The starting design was a 78-residue helical minibinder that laid its second and third helices against a bacterial target, the cellobiose-specific IIA component of the phosphotransferase system.

Target sequence: MDNYEVSFTLILHAGNAKSAAMMAIEAAREGTFEEAQRLLEEAKNELQQAHQCQTDLVQAEARGEKTELSIILIHAQDHLAMAMTATEQAAEWLYLYQKISELQGGVSS

Starting binder: GLPELLQEIKELIEILKKARASDDPLISEQANDMIIILEAVHHEGKITADEVADFFRMTGQFLEDADKDLADNARHNQ

Co-folded model of the target and the binder:
């Protein structure tokens, strides 16, 4: 029961986070920085929901409840890890594009 | 009862198969992962009504988000 629902939840939120992170990078590249920031915040919110599922599992294990490991759960954890990395990278791309825009504006003024 | 609940899981699988056919590889990959999970649930043969409701709710959310992403892509490709 818990492994299947947790895996489903992780897949849902990790996928949404990765999609939002990729769209944030695209928005930043196009110079729409307010949109990029909104998409990055969306990605972080999705990751927070997925991370809550992990925290719940860790807390249950600490209370002595057995959590059964499965390939399905491990696969879902891999998607979450990839989404976390994509979101961190999107934040760096947003920063870099903003910095480039500021330097170009500074040169012209 | 349990047979009806398991049949509802099979219905969710069929709905997700339509999403798996999406041209968007992120949507198709998510749908495929969800199908694999629901097939394992159906094979195990044990589920409660609350769990079925959860799977329906999460699948609905996925489909709603996927529709929004596809509409946005259609506008950008114009």
């Amino acid at each position: 029961m818990d492994n299947y629902e947790v895996s489903f939840t992780l897949i849902l939120h990790a996928g949404n986070a990765k999609s939002a992170a990729m769209m944030a990078i695209e928005a930043a590249r196009e110079g729409t920085f307010e949109e990029a920031q909104r998409l990055l915040e969306e990605a972080k919110n999705e990751l927070q929901q997925a991370h809550q599922c992990q925290t719940d599992l860790v807390q249950a294990e600490a209370r002595g409840e057995k959590t059964e490991l499965s390939i399905i759960l491990i696969h879902a954890q891999d998607h979450l890890a990839m989404a976390m990395t994509a979101t961190e990278q999107a934040a760096e791309w947003l920063y870099l594009y903003q910095k480039i825009s500021e330097l170009q504006g500074g040169v012209s003024s | 009862g349990l047979p009806e609940l398991l049949q509802e899981i099979k219905e969710l699988i069929e709905i997700l198969k339509k999403a798996r056919a999406s041209d968007d590889p992120l949507i198709s990959e998510q749908a495929n992962d969800m199908i694999i999970i629901l097939e394992a649930v159906h094979h195990e043969g044990k589920i409660t009504a609350d769990e079925v409701a959860d799977f329906f709710r999460m699948t609905g959310q996925f489909l709603e988000d996927a529709d929004k992403d596809l509409a946005d892509n259609a506008r950008h490709n114009q």

Binder Met34, Ile37, Leu38, Phe55 and Met58 gathered around target Phe8, while binder Asp33 hydrogen-bonded to target His75 and His79. All structures and outcomes described here came from computation, and none was measured in an experiment. Each round made substitutions in the template, meaning the best binder so far, and was judged against it.

## Round 1: position 72

Aspartate 72 to phenylalanine changed a third-helix residue that had no lasting contact with the target. Predicted binding improved, and the variant became the template. The ring rested against target Met23, Glu35 and Leu39, and binder Arg75 gained a salt bridge to target Glu35. Phenylalanine probably covered nonpolar surface that a short, charged side chain could not use.

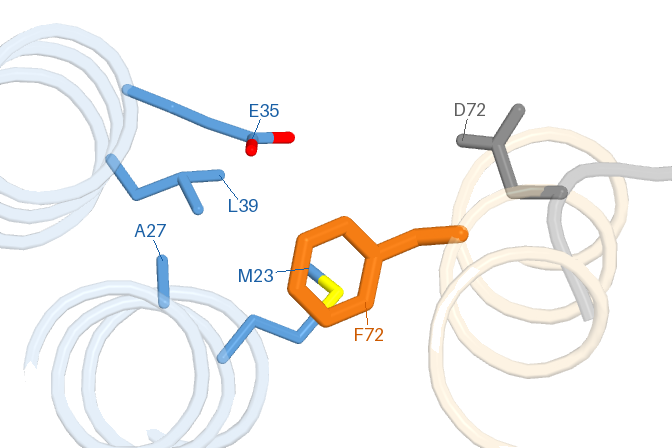
Aspartate 72 to phenylalanine, with the old side chain gray, the new one orange, and target Met23, Ala27, Glu35 and Leu39 blue. Here and below, any dashes link polar atoms that lie close in one sampled model; the text goes by what most predictions agree on, which may be fewer bonds.

## Round 2: position 55

Phenylalanine 55 to tyrosine added a hydroxyl to a third-helix ring touching target Tyr4, Glu5 and Phe8. This reduced predicted binding, so the template stayed. Tyr55 hydrogen-bonded to the Glu5 backbone but left Tyr4, and the second helix lost contacts with target Ile11, Gly15 and Met22. Accommodating the hydroxyl may have shifted the binder.

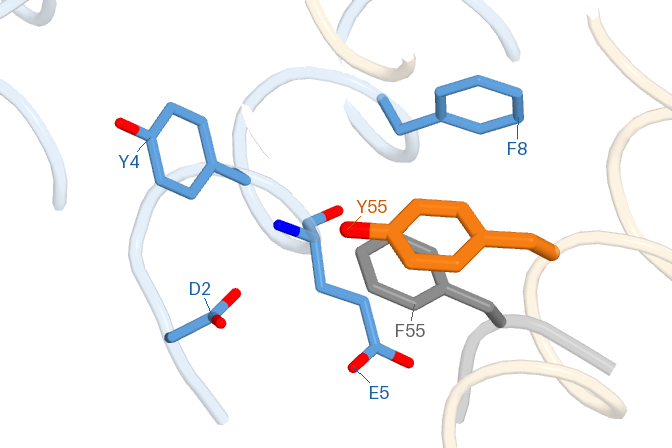
Phenylalanine 55 to tyrosine, beside target Asp2, Tyr4, Glu5 and Phe8.

## Round 3: position 44

Glutamate 44 to valine replaced a second-helix residue that lay against target Tyr4 and hydrogen-bonded to it. Predicted binding was greatly reduced, and the variant was dropped. It could not be placed reliably on the target. Valine lacks a polar group and suits helices less well than glutamate, either of which might have mattered.

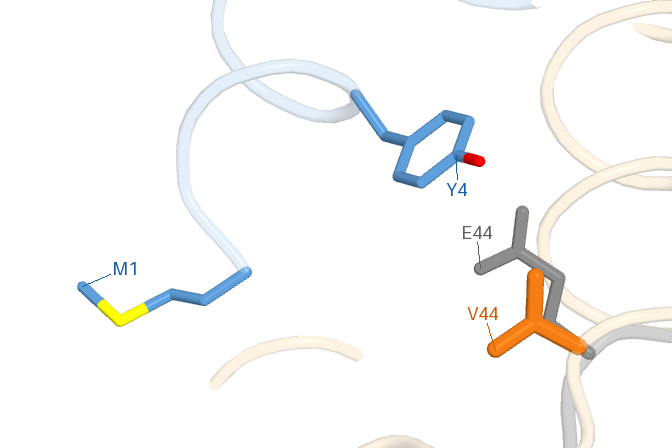
Glutamate 44 to valine, near target Met1 and Tyr4.

## Round 4: positions 37, 73 and 76

This round combined isoleucine 37 to tryptophan, asparagine 73 to tryptophan and histidine 76 to arginine. Ile37, on the second helix, nestled among target Tyr4, Ser7, Phe8, Ile11 and Ile72. On the third, Asn73 had no regular partner and His76 hydrogen-bonded to target Glu30.

A large reduction in predicted binding left the template in place. No dependable arrangement emerged. Tryptophan may have overfilled the space around position 37, though that substitution was not tested alone.

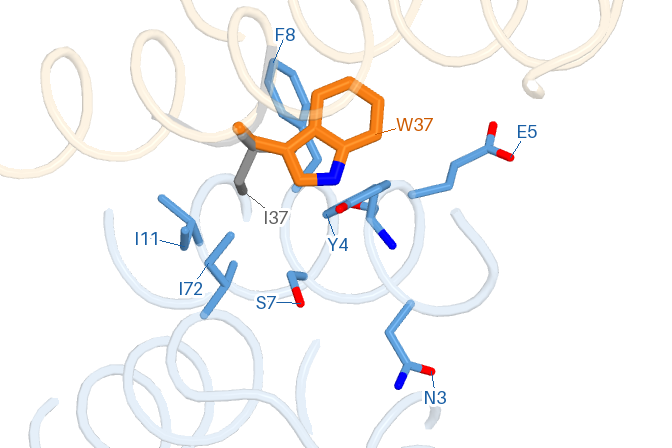
Isoleucine 37 to tryptophan, overlaid on the earlier pose among target Tyr4, Ser7, Phe8, Ile11 and Ile72.

## Round 5: position 69

Aspartate 69 to arginine reversed the charge of a third-helix residue that hydrogen-bonded to target Ser19 and touched Met23. Predicted binding improved greatly, making this the template.

Arg69 kept only the Met23 contact, while binder Met34 lost target Leu12 and binder Glu44 lost target Tyr4. The contacts therefore did not explain the gain. A positive charge may have suited a target region carrying Glu26, Glu35 and Glu42, since charges attract without touching.

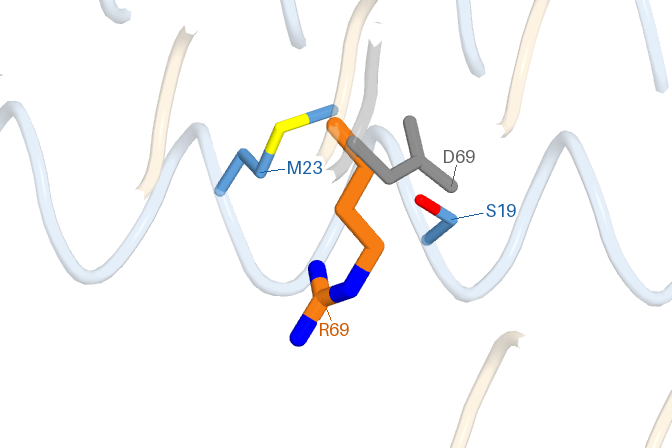
Aspartate 69 to arginine, with target Ser19 and Met23.

## Round 6: position 54

Aspartate 54 to serine removed a third-helix negative charge that sat against the similarly charged target Glu5. Predicted binding was essentially unchanged, and Asp54 stayed. Serine hydrogen-bonded to Glu5, a friendlier pairing in principle, which suggested that the original repulsion had cost little.

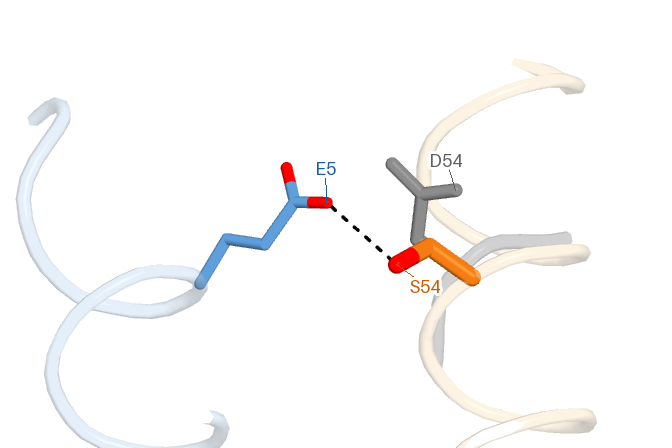
Aspartate 54 to serine, facing target Glu5.

## Round 7: position 76

Histidine 76 to arginine altered a residue that leaned on target Glu30 and hydrogen-bonded to both Glu30 and Glu35. With predicted binding about the same, the template was retained. Arg76 formed a salt bridge with Glu30 and a hydrogen bond to the target's Glu26 backbone, and binder Lys68 paired with target Glu42. One set of polar contacts had apparently replaced another of similar worth.

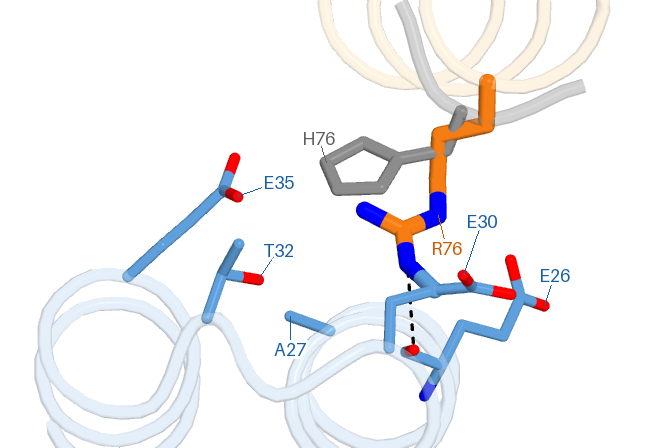
Histidine 76 to arginine, near target Glu26, Glu30 and Glu35.

## Round 8: positions 54, 61 and 69

Aspartate 54 to valine, glutamine 61 to methionine and arginine 69 to leucine changed third-helix residues touching target Glu5, Leu12 and Met23, respectively. Together they sharply reduced predicted binding and were discarded.

Each new side chain kept the same partner, but binder Asp65 now lay near target Glu42, another negative charge. Losing the arginine's charge was a plausible cause given round 5, although the three effects could not be separated.

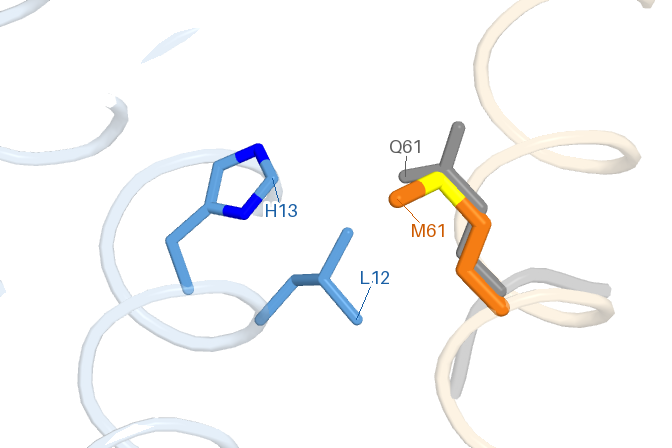
Glutamine 61 to methionine, beside target Leu12 and His13.

## Round 9: positions 34, 37 and 51

Methionine 34 to leucine came with isoleucine 37 to tyrosine and glutamate 51 to lysine. Met34 touched target Phe8, and Ile37 met target Tyr4, Ser7, Phe8 and Ile72. Glu51, on the third helix, lay against target Met1 and near Glu5.

Predicted binding was greatly reduced, and nothing was kept. The binder's placement became uncertain. As in round 4, a bulky ring at position 37 was a suspect, but again it had company.

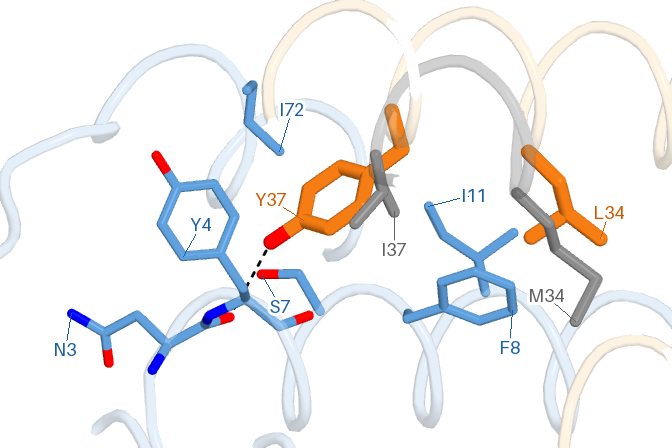
Isoleucine 37 to tyrosine and methionine 34 to leucine, with target Tyr4, Ser7, Phe8, Ile11 and Ile72.

## Round 10: positions 38, 41 and 72

The substitutions were leucine 38 to valine, valine 41 to lysine and phenylalanine 72 to aspartate. On the second helix, Leu38 touched target Phe8, and Val41 target Met1 and Tyr4. Phe72 covered target Met23, Glu26, Ala27, Glu35 and Leu39.

The result was much reduced predicted binding, so the template stood. Asp72 reached only Met23, and binder Arg75 and His76 lost their bonds to Glu35. New salt bridges, from binder Lys41 to target Asp2 and binder Glu29 to target Lys18, did not compensate. Undoing round 1 probably contributed.

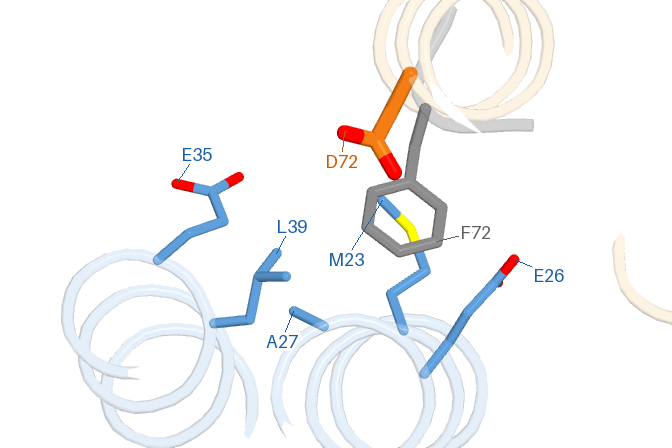
Phenylalanine 72 to aspartate, over target Met23, Glu26, Ala27, Glu35 and Leu39.

## Round 11: positions 30, 33 and 37

The second helix received glutamine 30 to leucine, aspartate 33 to tyrosine and isoleucine 37 to valine. Gln30 hydrogen-bonded to target Asn16 and the backbone of Ile11 and Leu12. Asp33 bonded to target His75 and His79, and Ile37 sat among target Tyr4, Ser7, Phe8 and Ile72.

Predicted binding fell steeply, and the variant was set aside. The binder sat differently, without those hydrogen bonds: Leu30 and Tyr33 both reached Phe8, while Val37 kept only Tyr4. Because hydrogen bonds are directional, the original polar residues may have held the helix in register.

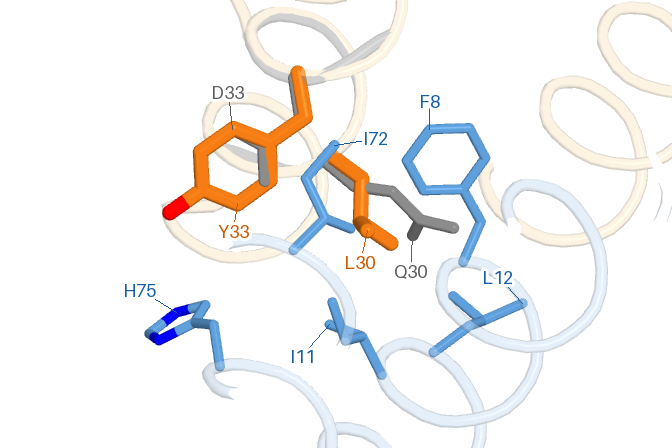
Glutamine 30 to leucine and aspartate 33 to tyrosine, with the old binder overlaid on the new pose, near target Phe8, Ile11, Leu12, Ile72 and His75.

## Round 12: positions 38, 55 and 65

Leucine 38 to serine was joined by phenylalanine 55 to tyrosine and aspartate 65 to alanine. Leu38 touched target Phe8, Phe55 target Glu5 and Phe8, and the third-helix Asp65 target Asn16. The combination improved predicted binding and became the template.

Ser38 only grazed Phe8, Tyr55 added a hydrogen bond to the Glu5 backbone, and Ala65 stayed against Asn16. Elsewhere, binder Asp54 stopped touching Glu5 and binder Glu44 approached target Asp2. Alanine may have steadied the helix while removing a negative charge, but no single substitution could take credit. Tyr55, unfavorable alone in round 2, was at least tolerated in this setting.

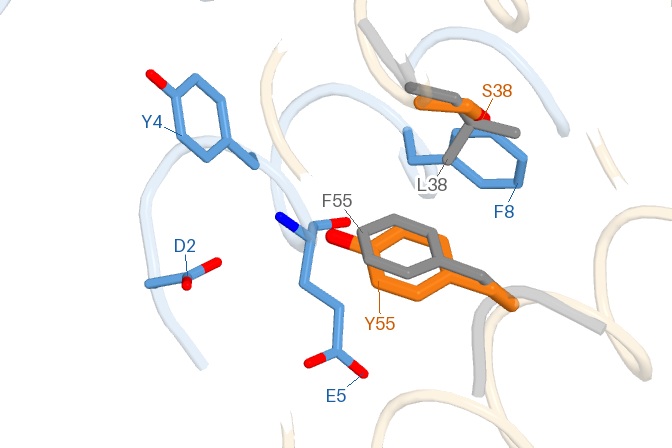
Phenylalanine 55 to tyrosine and leucine 38 to serine, with target Asp2, Tyr4, Glu5 and Phe8.

## Round 13: positions 54, 55 and 58

Aspartate 54 to histidine, tyrosine 55 to lysine and methionine 58 to asparagine came together on the third helix. Asp54 lay near target Glu5, Tyr55 against target Glu5 and Phe8, and Met58 across target Phe8, Thr9 and Leu12.

Predicted binding was greatly reduced, leaving the template as it was. His54 and Lys55 found no stable partners, and Asn58 touched target Tyr4 instead. The likely cost was the loss of nonpolar cover over Phe8 and Leu12.

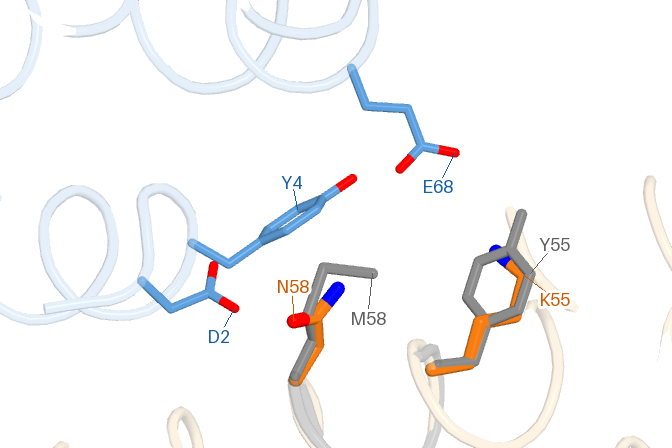
Methionine 58 to asparagine and tyrosine 55 to lysine, with the old binder overlaid on the new pose, near target Asp2, Tyr4 and Glu68.

## Round 14: positions 38, 54 and 59

Serine 38 to leucine accompanied aspartate 54 to serine and threonine 59 to valine. Ser38 and the third-helix Thr59 just brushed target Phe8, and Asp54 lay near target Glu5. Predicted binding hardly moved, and none was adopted.

Leu38 and Val59 both settled against Phe8, and Ser54 hydrogen-bonded to Glu5. Binder Met34 regained target Leu12 while binder Leu26 lost target Met22. Phe8 was perhaps already covered well enough.

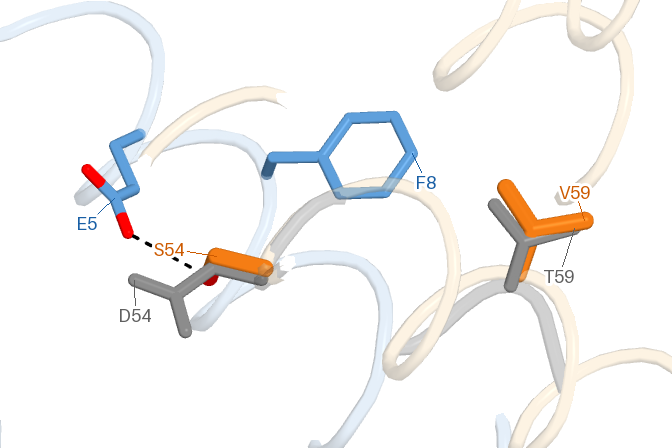
Aspartate 54 to serine and threonine 59 to valine, beside target Glu5 and Phe8.

## Round 15: position 33

Aspartate 33 to glutamate lengthened a side chain that touched target Ile11 and His75 and hydrogen-bonded to the latter. It left predicted binding effectively unchanged and was not carried forward. Glutamate made the same contacts, suggesting that the site had room for either acid.

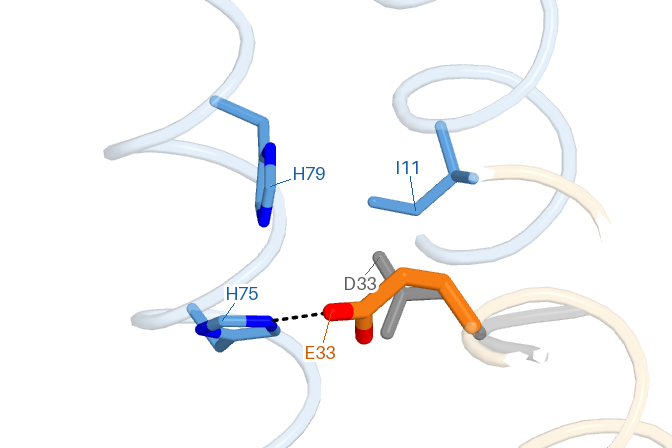
Aspartate 33 to glutamate, with target Ile11, His75 and His79.

## Round 16: positions 7, 56 and 76

This round made glutamine 7 to glutamate, phenylalanine 56 to alanine and histidine 76 to arginine. Neither Gln7 on the first helix nor Phe56 on the third consistently met the target, whereas His76 hydrogen-bonded to target Glu30.

Predicted binding stayed about level, and the template remained. Glu7 and Ala56 likewise lacked steady partners. Arg76 formed salt bridges with target Glu26 and Glu30 but approached target Arg29, whose positive charge may have offset the attraction.

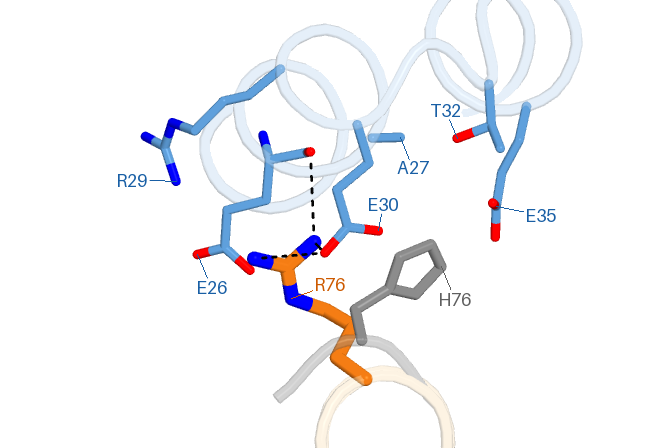
Histidine 76 to arginine, among target Glu26, Arg29, Glu30 and Glu35.

## Round 17: position 76

Histidine 76 to tyrosine put a larger ring in place of the one bonded to target Glu30. No clear change in predicted binding followed, so histidine was kept. Tyr76 spread over target Glu26, Ala27, Glu30 and Glu35 and hydrogen-bonded to Thr32 and Glu35. Near the binder's end, such contacts may have offered little more than the water they displaced.

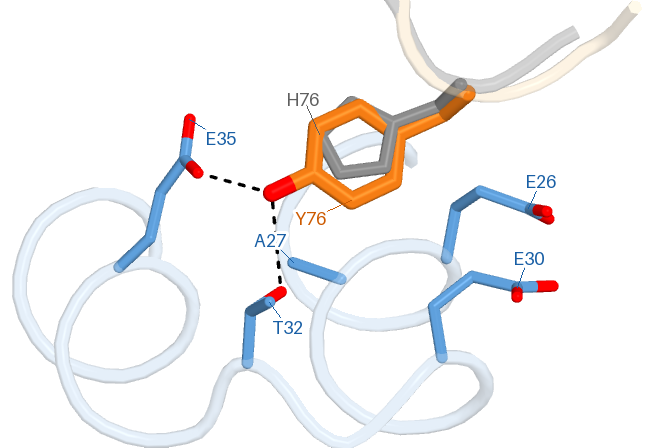
Histidine 76 to tyrosine, over target Glu26, Ala27, Glu30, Thr32 and Glu35.

## Round 18: position 26

Leucine 26 to glutamine changed a second-helix residue resting on target Lys18, Ser19 and Met22. Predicted binding was roughly unchanged, and leucine stayed. Gln26 retained Ser19 and hydrogen-bonded to the backbone of target Gly15, possibly balancing the lost nonpolar contact.

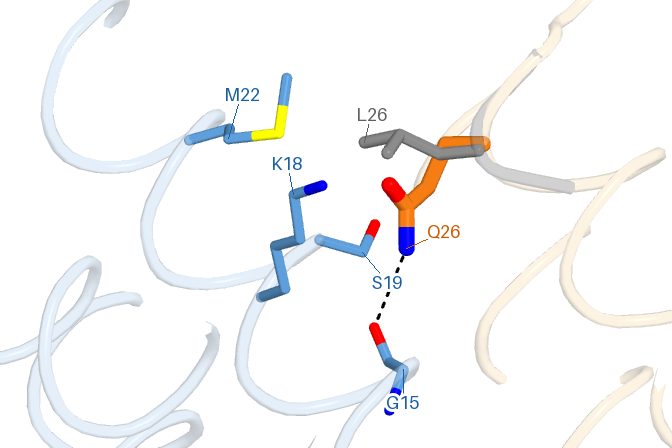
Leucine 26 to glutamine, near target Gly15, Lys18, Ser19 and Met22.

## What the predictions favored

The best design was the template from round 12, which differed from the start by Ser38, Tyr55, Ala65, Arg69 and Phe72. Its predicted binding was greatly improved over the starting design, and its interface was modelled with confidence.

Final binder: GLPELLQEIKELIEILKKARASDDPLISEQANDMIIISEAVHHEGKITADEVADYFRMTGQFLEAADKRLAFNARHNQ

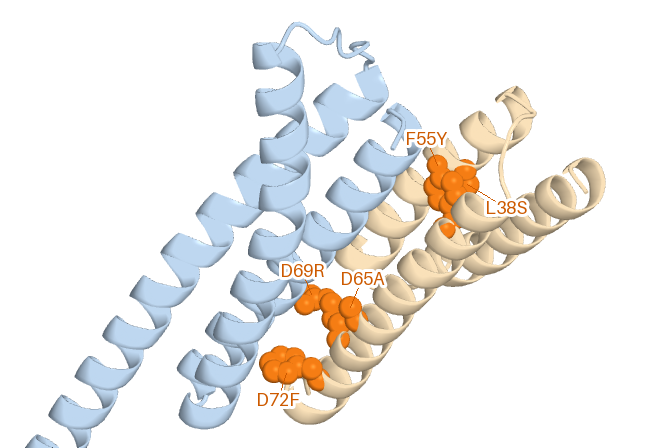
The whole final complex, with the target pale blue, the binder pale orange and side chains that differ from the start as orange spheres.

The predictions favored nonpolar cover over target Tyr4, Phe8 and Leu12, supplied by binder Met34, Ile37, Val41, Met58 and an aromatic ring at 55. Beside it, they favored keeping hydrogen-bonding residues, Gln30 and either acid at 33. The clearest single preferences were phenylalanine at 72, over target Met23 and Leu39, and arginine at 69, each replacing an aspartate facing an acid-rich stretch of the target. Binder positions 26, 54 and 76 accepted alternatives without any gain.

The predictions argued against valine at 44 and against assuming that tyrosine at 55 would suit every setting. On the less direct evidence of combined substitutions, they also favored avoiding large rings at 37, nonpolar or aromatic replacements at 30 and 33, lysine at 55 with asparagine at 58, and any loss of the positive charge at 69 or the ring at 72.